# Mutations at the interface of a minibinder with ribosomal protein uS5

The binder covers a surface of small ribosomal subunit protein uS5, from Candidatus Tremblaya phenacola, where exposed strands lie between helices and hydrophobic side chains are flanked by arginines. The binder is a helical protein of 72 residues. All structures here are computed, and every statement about binding is a prediction drawn from them, not a measurement.

Target sequence: MDFSFNHSYIITINPYTKMHKSLELVFERLITINRVTKVVKGGRILSFTALVVVGDGCGSLGVGKGKSREASLAVQKAVNNAKRNIIKVSVLGNTITHKVVGKCGAAVVILVPSKKGRGVIASNHVRSVFSVVGINHVVAKCHGSNNPFNVIPAVLDGLMKLNNLNYIYRKRGVSPFKSQ

Starting binder sequence: HDDDEEKEVEEQIGKQIAQTIVEAAEEDGSDSAKEEIIQQLEALIAYFKRSPSYKNYLKVAIEKLEKVKASQ

Co-folded model of the target and the binder:
Amino acid sequence: MDFSFNHSYIITINPYTKMHKSLELVFERLITINRVTKVVKGGRILSFTALVVVGDGCGSLGVGKGKSREASLAVQKAVNNAKRNIIKVSVLGNTITHKVVGKCGAAVVILVPSKKGRGVIASNHVRSVFSVVGINHVVAKCHGSNNPFNVIPAVLDGLMKLNNLNYIYRKRGVSPFKSQ
Amino acid sequence: HDDDEEKEVEEQIGKQIAQTIVEAAEEDGSDSAKEEIIQQLEALIAYFKRSPSYKNYLKVAIEKLEKVKASQ
Repeated sequence: MDFSFNHSYIITINPYTKMHKSLELVFERLITINRVTKVVKGGRILSFTALVVVGDGCGSLGVGKGKSREASLAVQKAVNNAKRNIIKVSVLGNTITHKVVGKCGAAVVILVPSKKGRGVIASNHVRSVFSVVGINHVVAKCHGSNNPFNVIPAVLDGLMKLNNLNYIYRKRGVSPFKSQ
Repeated sequence: HDDDEEKEVEEQIGKQIAQTIVEAAEEDGSDSAKEEIIQQLEALIAYFKRSPSYKNYLKVAIEKLEKVKASQ
């Protein structure tokens, strides 16, 4: 670890942030459980697929799914999956910086910053995503598929595009993490 | 205000989940569908009790379990 690298990378991984991050994944929200039926010799096998979001309320978000013949175990697997797939969303003042569009399968989600809105204008499933990530002022409009297994990843896709535009601006002004 | 909105959302999701469990077992059409529903809901309730993150889902799951046990 070099002092010159300390300005770029180590500042973003300082001990206070790391210690705070170990407590950050306290929010878990169960989005839905769907039934899956498999026809086998001798009848039908019923399984459940669960979709879960996890977050720290400060920009960290994980989305996971799990499958099991028991609904509770499907949820447990989904939570474990979500915790392995954490991303950091660029959140400014409990809102998003600009309009983005996320897509997954037939689902298209348009995310727009809300100015003086009293919160989140979105479907119940999508509200849970914003709740765990800490976005309090956003409008999310969903088109195409209403299946949460497509809609939630589409929201995630849109939120990740906020990071991509931050990378573009960062090329000119060096790391935004250093300026903060 | 904002806490009430989150509570309402989670309770609505919890009701949908409990109904999915009921519909899955009833679609089987077996004589043991009621017992399957009870078993699934009890396991889910036990899981939700392990974390306060699930308190609003837990409330709805318990309400549904009691309704299922009282039916028939």

Binder helix 1 runs from the target's Asn124 and Arg127 across the strand spanning Arg29 to Arg35. Helix 2 meets the target's Arg69 to Gln76, while the following loop and helix 3 lie beside the target's Val26 to Leu30. Each round mutates the working design, meaning the best so far, and is compared with it.

## The central patch and its charged rim

In round 1, I21V/L44E renders the binder far less sticky toward the target in the prediction. Ile21 in helix 1 originally rests against the target's Phe48 and Ala71, and Leu44 in helix 2 against its Ser72. The variant has no reliable modelled placement. Shortening one hydrophobic side chain and charging another could both disrupt this patch, but their effects are not separated.

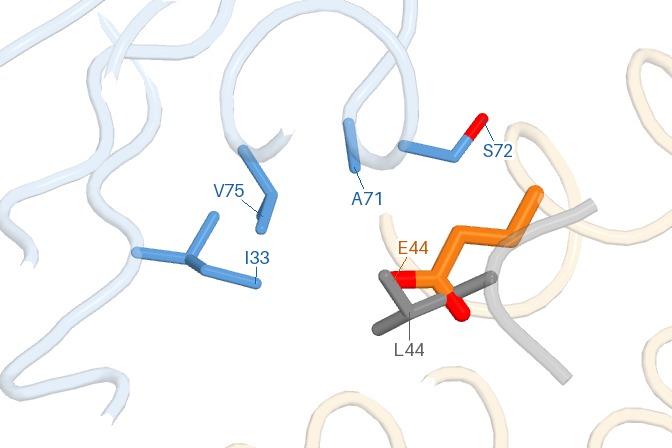
L44E beside target Ile33, Ala71, Ser72 and Val75, with the old side chain gray, the new one orange and target residues blue. Each close-up shows one of several predicted models, with close polar atoms joined by dashes; a bond that most other predictions lack is treated as absent in the text.

In the E10D variant of round 2, predicted recognition of the target is intact. The shorter acid in helix 1 keeps the salt bridge to the target's Arg29 but gives up the packing against it, which seems dispensable here. With no gain, the working design stays unchanged.

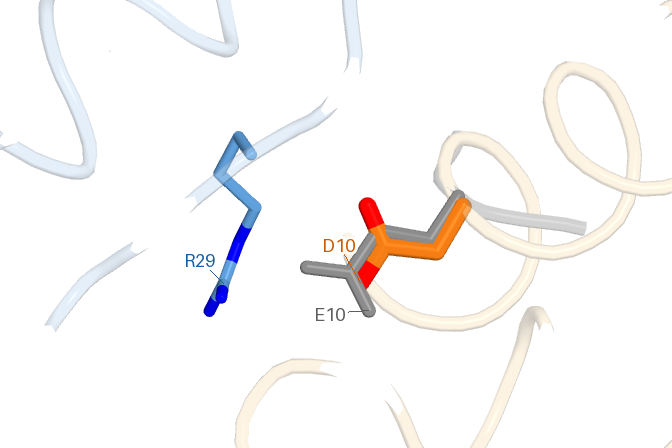
E10D beside target Arg29.

The predicted effect of E10V/Y47H, in round 3, is that binding gets much weaker. Val10 cannot form the salt bridge and only grazes the target's Arg29. In helix 2, His47 retains the tyrosine's contacts with target Val75 and Gln76 and adds Ser72. Binder Ile21, Ala24 and Glu27 also lose packing, so the disturbance may extend along helix 1.

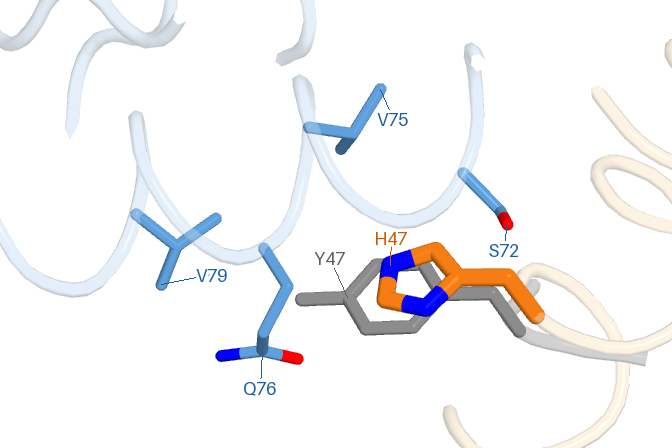
Y47H beside target Ser72, Val75, Gln76 and Val79.

## The polar contacts of the helices and loop

Round 4 gives mutant E27Y/Y54V, whose predicted binding is greatly diminished. Glu27 in helix 1 normally forms a salt bridge with the target's Arg35, and Tyr54 in the loop hydrogen-bonds to its Glu28. Neither replacement can reproduce its predecessor's interaction, and the model finds no dependable complex.

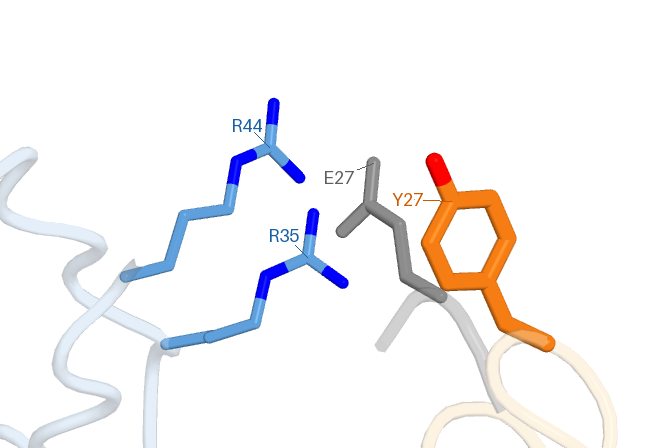
E27Y, overlaid on the working design's pose, beside target Arg35 and Arg44.

In round 5, the Q40D/Y54S change is predicted to hurt binding badly, again leaving the placement uncertain. Gln40 in helix 2 donates hydrogen bonds to the target backbone at Arg69 and Ala71. Aspartate lacks that donor and would bring negative charge near the target's Glu70, while Ser54 is probably too short to reach its Glu28. Either could contribute.

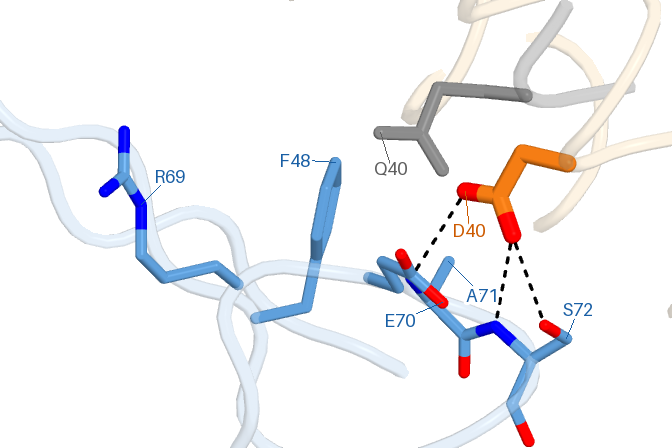
Q40D beside target Phe48, Arg69, Glu70, Ala71 and Ser72.

## The hydrophobic faces of helices 1 and 2

The outcome of I13L, in round 6, is a predicted gain in binding. Ile13 in helix 1 sits against the target's Ile31, whereas leucine brushes Leu30, Ile31, His125 and Ser128. Binder Gln12 loses its hydrogen bond to target Asn124. These contacts do not readily explain the gain, although leucine's greater helix propensity may help. I13L enters the working design.

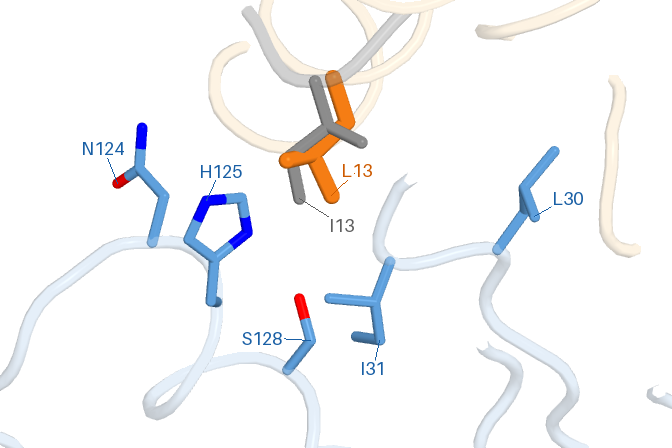
I13L beside target Leu30, Ile31, Asn124, His125 and Ser128.

In round 7, Q12E/I21M/L44I/R50V renders the binder less sticky in the model. Glu12, like the glutamine, only skims the target's Asn124. Met21 loosens the contact with target Ala71, Ile44 shifts from Ser72 to Ala71, and Val50 in helix 2 drops a faint contact with Gln76. Binder Ala24 also leaves the target's Phe48. Despite new packing elsewhere, the central patch may fit less well.

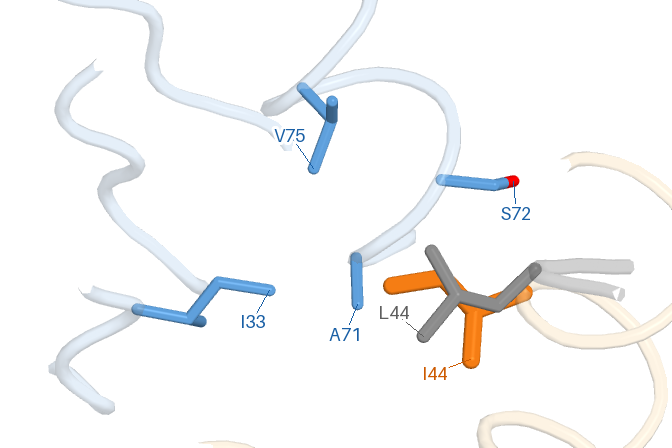
L44I beside target Ile33, Ala71, Ser72 and Val75.

In the Y47V variant of round 8, computed recognition is essentially unchanged. Valine exchanges the target's Val75 for Ser72 and keeps Gln76. Binder Arg50 and Ser53 gain hydrogen bonds, while Gln40 and Leu44 each lose some contact. An aromatic ring thus appears optional at position 47, but the mutation is not carried forward.

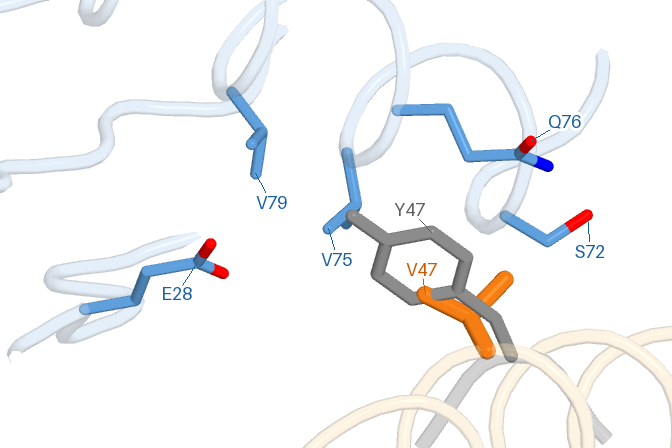
Y47V beside target Glu28, Ser72, Val75, Gln76 and Val79.

## The acidic residues and the backbone contact

The expected effect of E6K/I21Q/E27F/Q40K, in round 9, is that binding gets much weaker, and the model gives no trustworthy placement. The mutations remove the salt bridges from helix 1 to the target's Arg29 and Arg35, make the contact with its Ala71 polar, and replace the amide that binds its backbone. Repulsion between Lys6 and target Arg29 is one of several plausible causes.

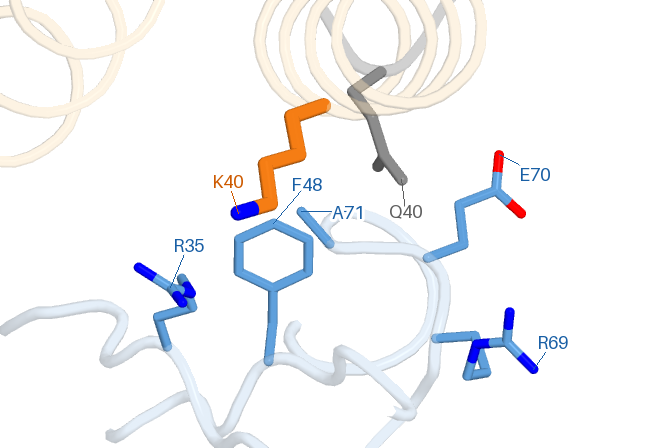
Q40K, overlaid on the working design's pose, beside target Arg35, Phe48, Arg69, Glu70 and Ala71.

Round 10 gives mutant E5S, with predicted binding preserved. Near the start of helix 1, a hydrogen bond to the target's Arg127 replaces the salt bridge. A neutral polar partner seems sufficient at this edge, though the working design keeps Glu5.

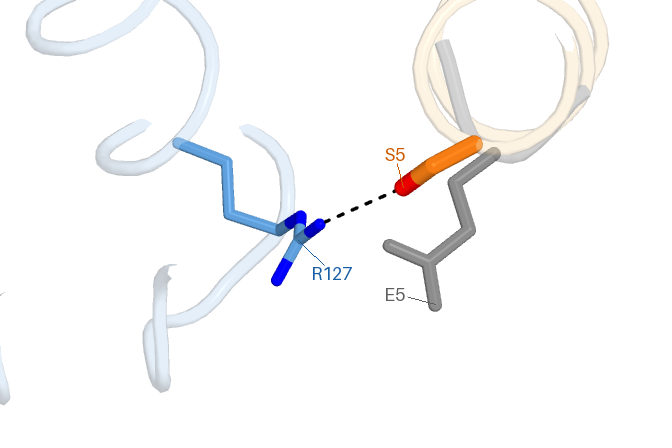
E5S beside target Arg127.

In round 11, the Q40N/L44T change is expected to hurt binding severely. Asn40 still hydrogen-bonds to the target backbone at Ala71 but loses Arg69 and Glu70. Thr44 makes only slight contact with target Ala71 and Ser72. Both side chains are shorter, suggesting that helix 2 needs reach here, and new contacts from binder Gln12 and Thr20 do not compensate.

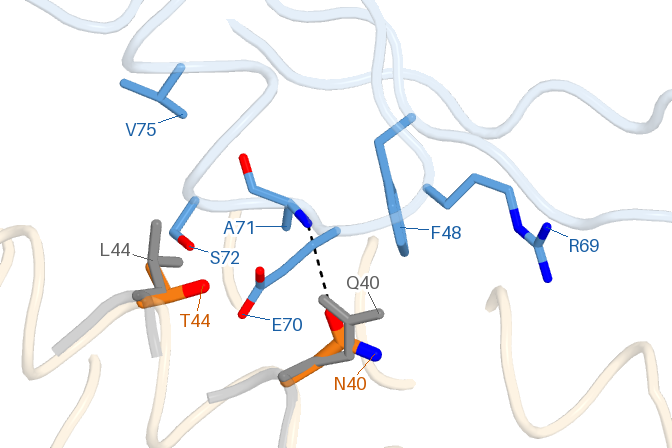
Q40N/L44T beside target Phe48, Arg69, Glu70, Ala71, Ser72 and Val75.

## Helix 1 along the target strands

The outcome of E10Q/L13I/I17A/A43G, in round 12, is a predicted gain in binding. Gln10 lies against the target's Arg29 without a salt bridge, and the restored Ile13 meets its Leu30 and Ile31. Ala17 keeps only Ile33 of the former contacts with target Leu30, Thr32 and Ile33, while Gly43 in helix 2 grazes Ser72.

Binder Thr20 now reaches target Asn34, Leu44 reaches Ile33, and Gln12 regains its bond to Asn124, although binder Phe48 leaves target Leu30. Smaller side chains may let the helices settle closer, but no single mutation can be credited. All four enter the working design.

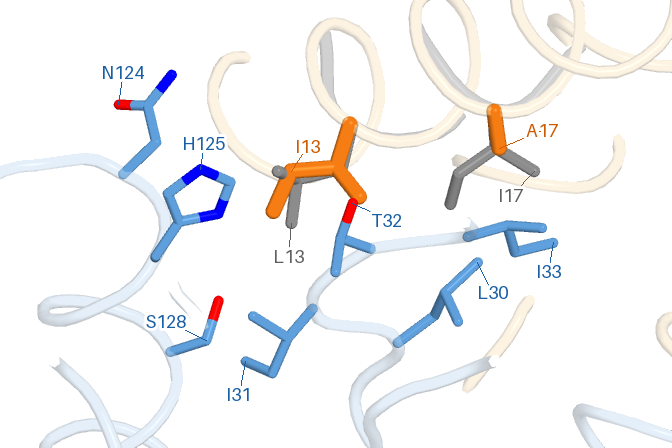
L13I/I17A beside target Leu30, Ile31, Thr32, Ile33, Asn124, His125 and Ser128.

In round 13, V9D/Q10E/Q12Y/T20L, all in helix 1, renders the binder far less sticky in the prediction. Asp9 adds a hydrogen bond to target Asn124 and a salt bridge to Arg127, and Glu10 restores the bridge to Arg29. However, Tyr12 loses the hydrogen bond to Asn124, and Leu20 loses threonine's bond to the Ile33 backbone and its packing against Asn34 and Phe48. Binder Ile13, Ile21 and Ala24 also shed contacts. The added charge pairs apparently cannot offset a looser fit.

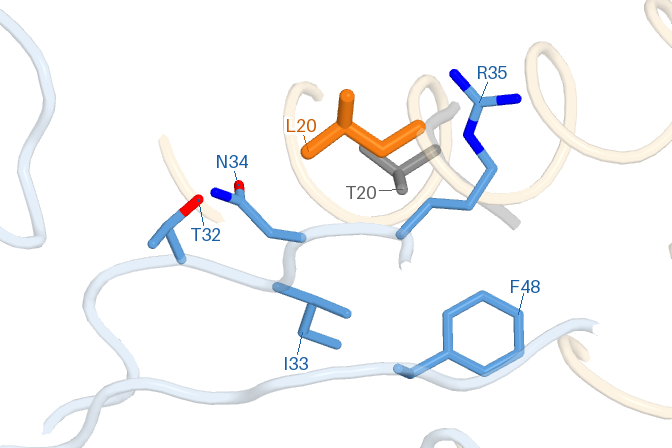
T20L beside target Thr32, Ile33, Asn34, Arg35 and Phe48.

In the K15R/A25I variant of round 14, predicted recognition is better. Both positions lie in helix 1 and previously have no persistent target contact. Arg15 still has none, while Ile25 lightly meets the target's Leu46. This could extend the hydrophobic patch, but the contacts explain little. Both mutations join the working design.

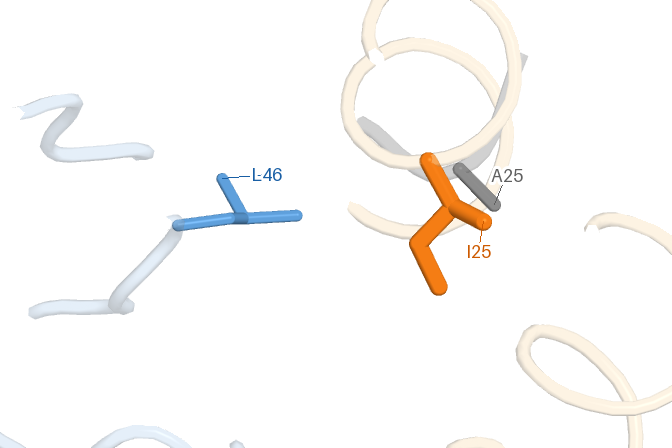
A25I beside target Leu46.

## The strand edge and helix 3

The predicted effect of A17D/A24F/Y47F/Y57R, in round 15, is that binding gets much weaker. Asp17 adds hydrogen bonds to target Thr32 and the Ile33 backbone, perhaps at the cost of burying a charge. Phe24 meets the same target Arg35, Leu46 and Phe48 as alanine, and Phe47 keeps the tyrosine's partners. In helix 3, Arg57 retains the bond to the target's Leu30 backbone but loses packing against Arg29. Binder Gln10, Ile13 and Thr20 lose contacts, possibly because added bulk displaces helix 1.

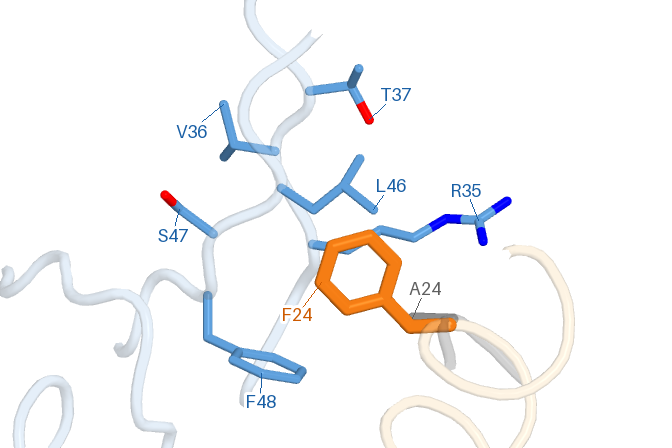
A24F beside target Arg35, Val36, Thr37, Leu46, Ser47 and Phe48.

Round 16 gives mutant I25V/Y57R, with predicted binding sharply diminished. Val25 keeps the faint contact with target Leu46. Arg57 again bonds to the Leu30 backbone, but here loses packing against Leu30 and brings positive charge close to the target's Arg29. Binder Ser53 loses its hold on target Glu28, and Leu44 on Ser72. Both Y57R variants fare poorly, which suggests that tyrosine suits this site better, though the mutation is never tested alone.

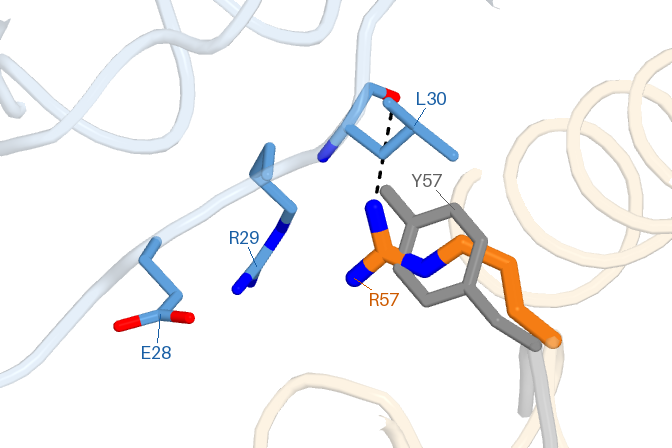
Y57R beside target Glu28, Arg29 and Leu30.

## What this surface favors

The best design comes from round 14 and differs from the start by E10Q/K15R/I17A/A25I/A43G. Its predicted binding is far better, and its interface is modelled with confidence.

Final binder sequence: HDDDEEKEVQEQIGRQAAQTIVEAIEEDGSDSAKEEIIQQLEGLIAYFKRSPSYKNYLKVAIEKLEKVKASQ

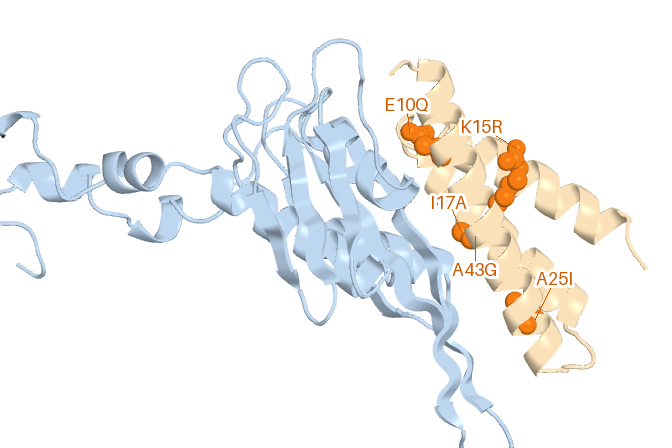
The final complex, with the target pale blue, the binder pale orange and side chains that differ from the start shown as orange spheres.

The predictions favor a close hydrophobic fit over the target's Leu30, Ile31, Ile33, Leu46, Phe48 and Ala71. Binder positions 13, 21 and 44 supply aliphatic side chains, with small alanines at 17 and 24. Around them, Gln40 and Tyr57 bind the target backbone, Thr20 lies against its Asn34, Tyr54 bonds to its Glu28, and Glu6 and Glu27 pair with its Arg29 and Arg35. Most of these preferences are inferred from combined mutations.

Binder positions 5, 10 and 47 are more permissive, accepting serine, aspartate or glutamine, and valine, respectively. The predictions argue against charge or polarity in the central patch, shortened side chains at 40 and 54, positive charge beside the target's Arg29, and extra salt bridges gained at the expense of packing.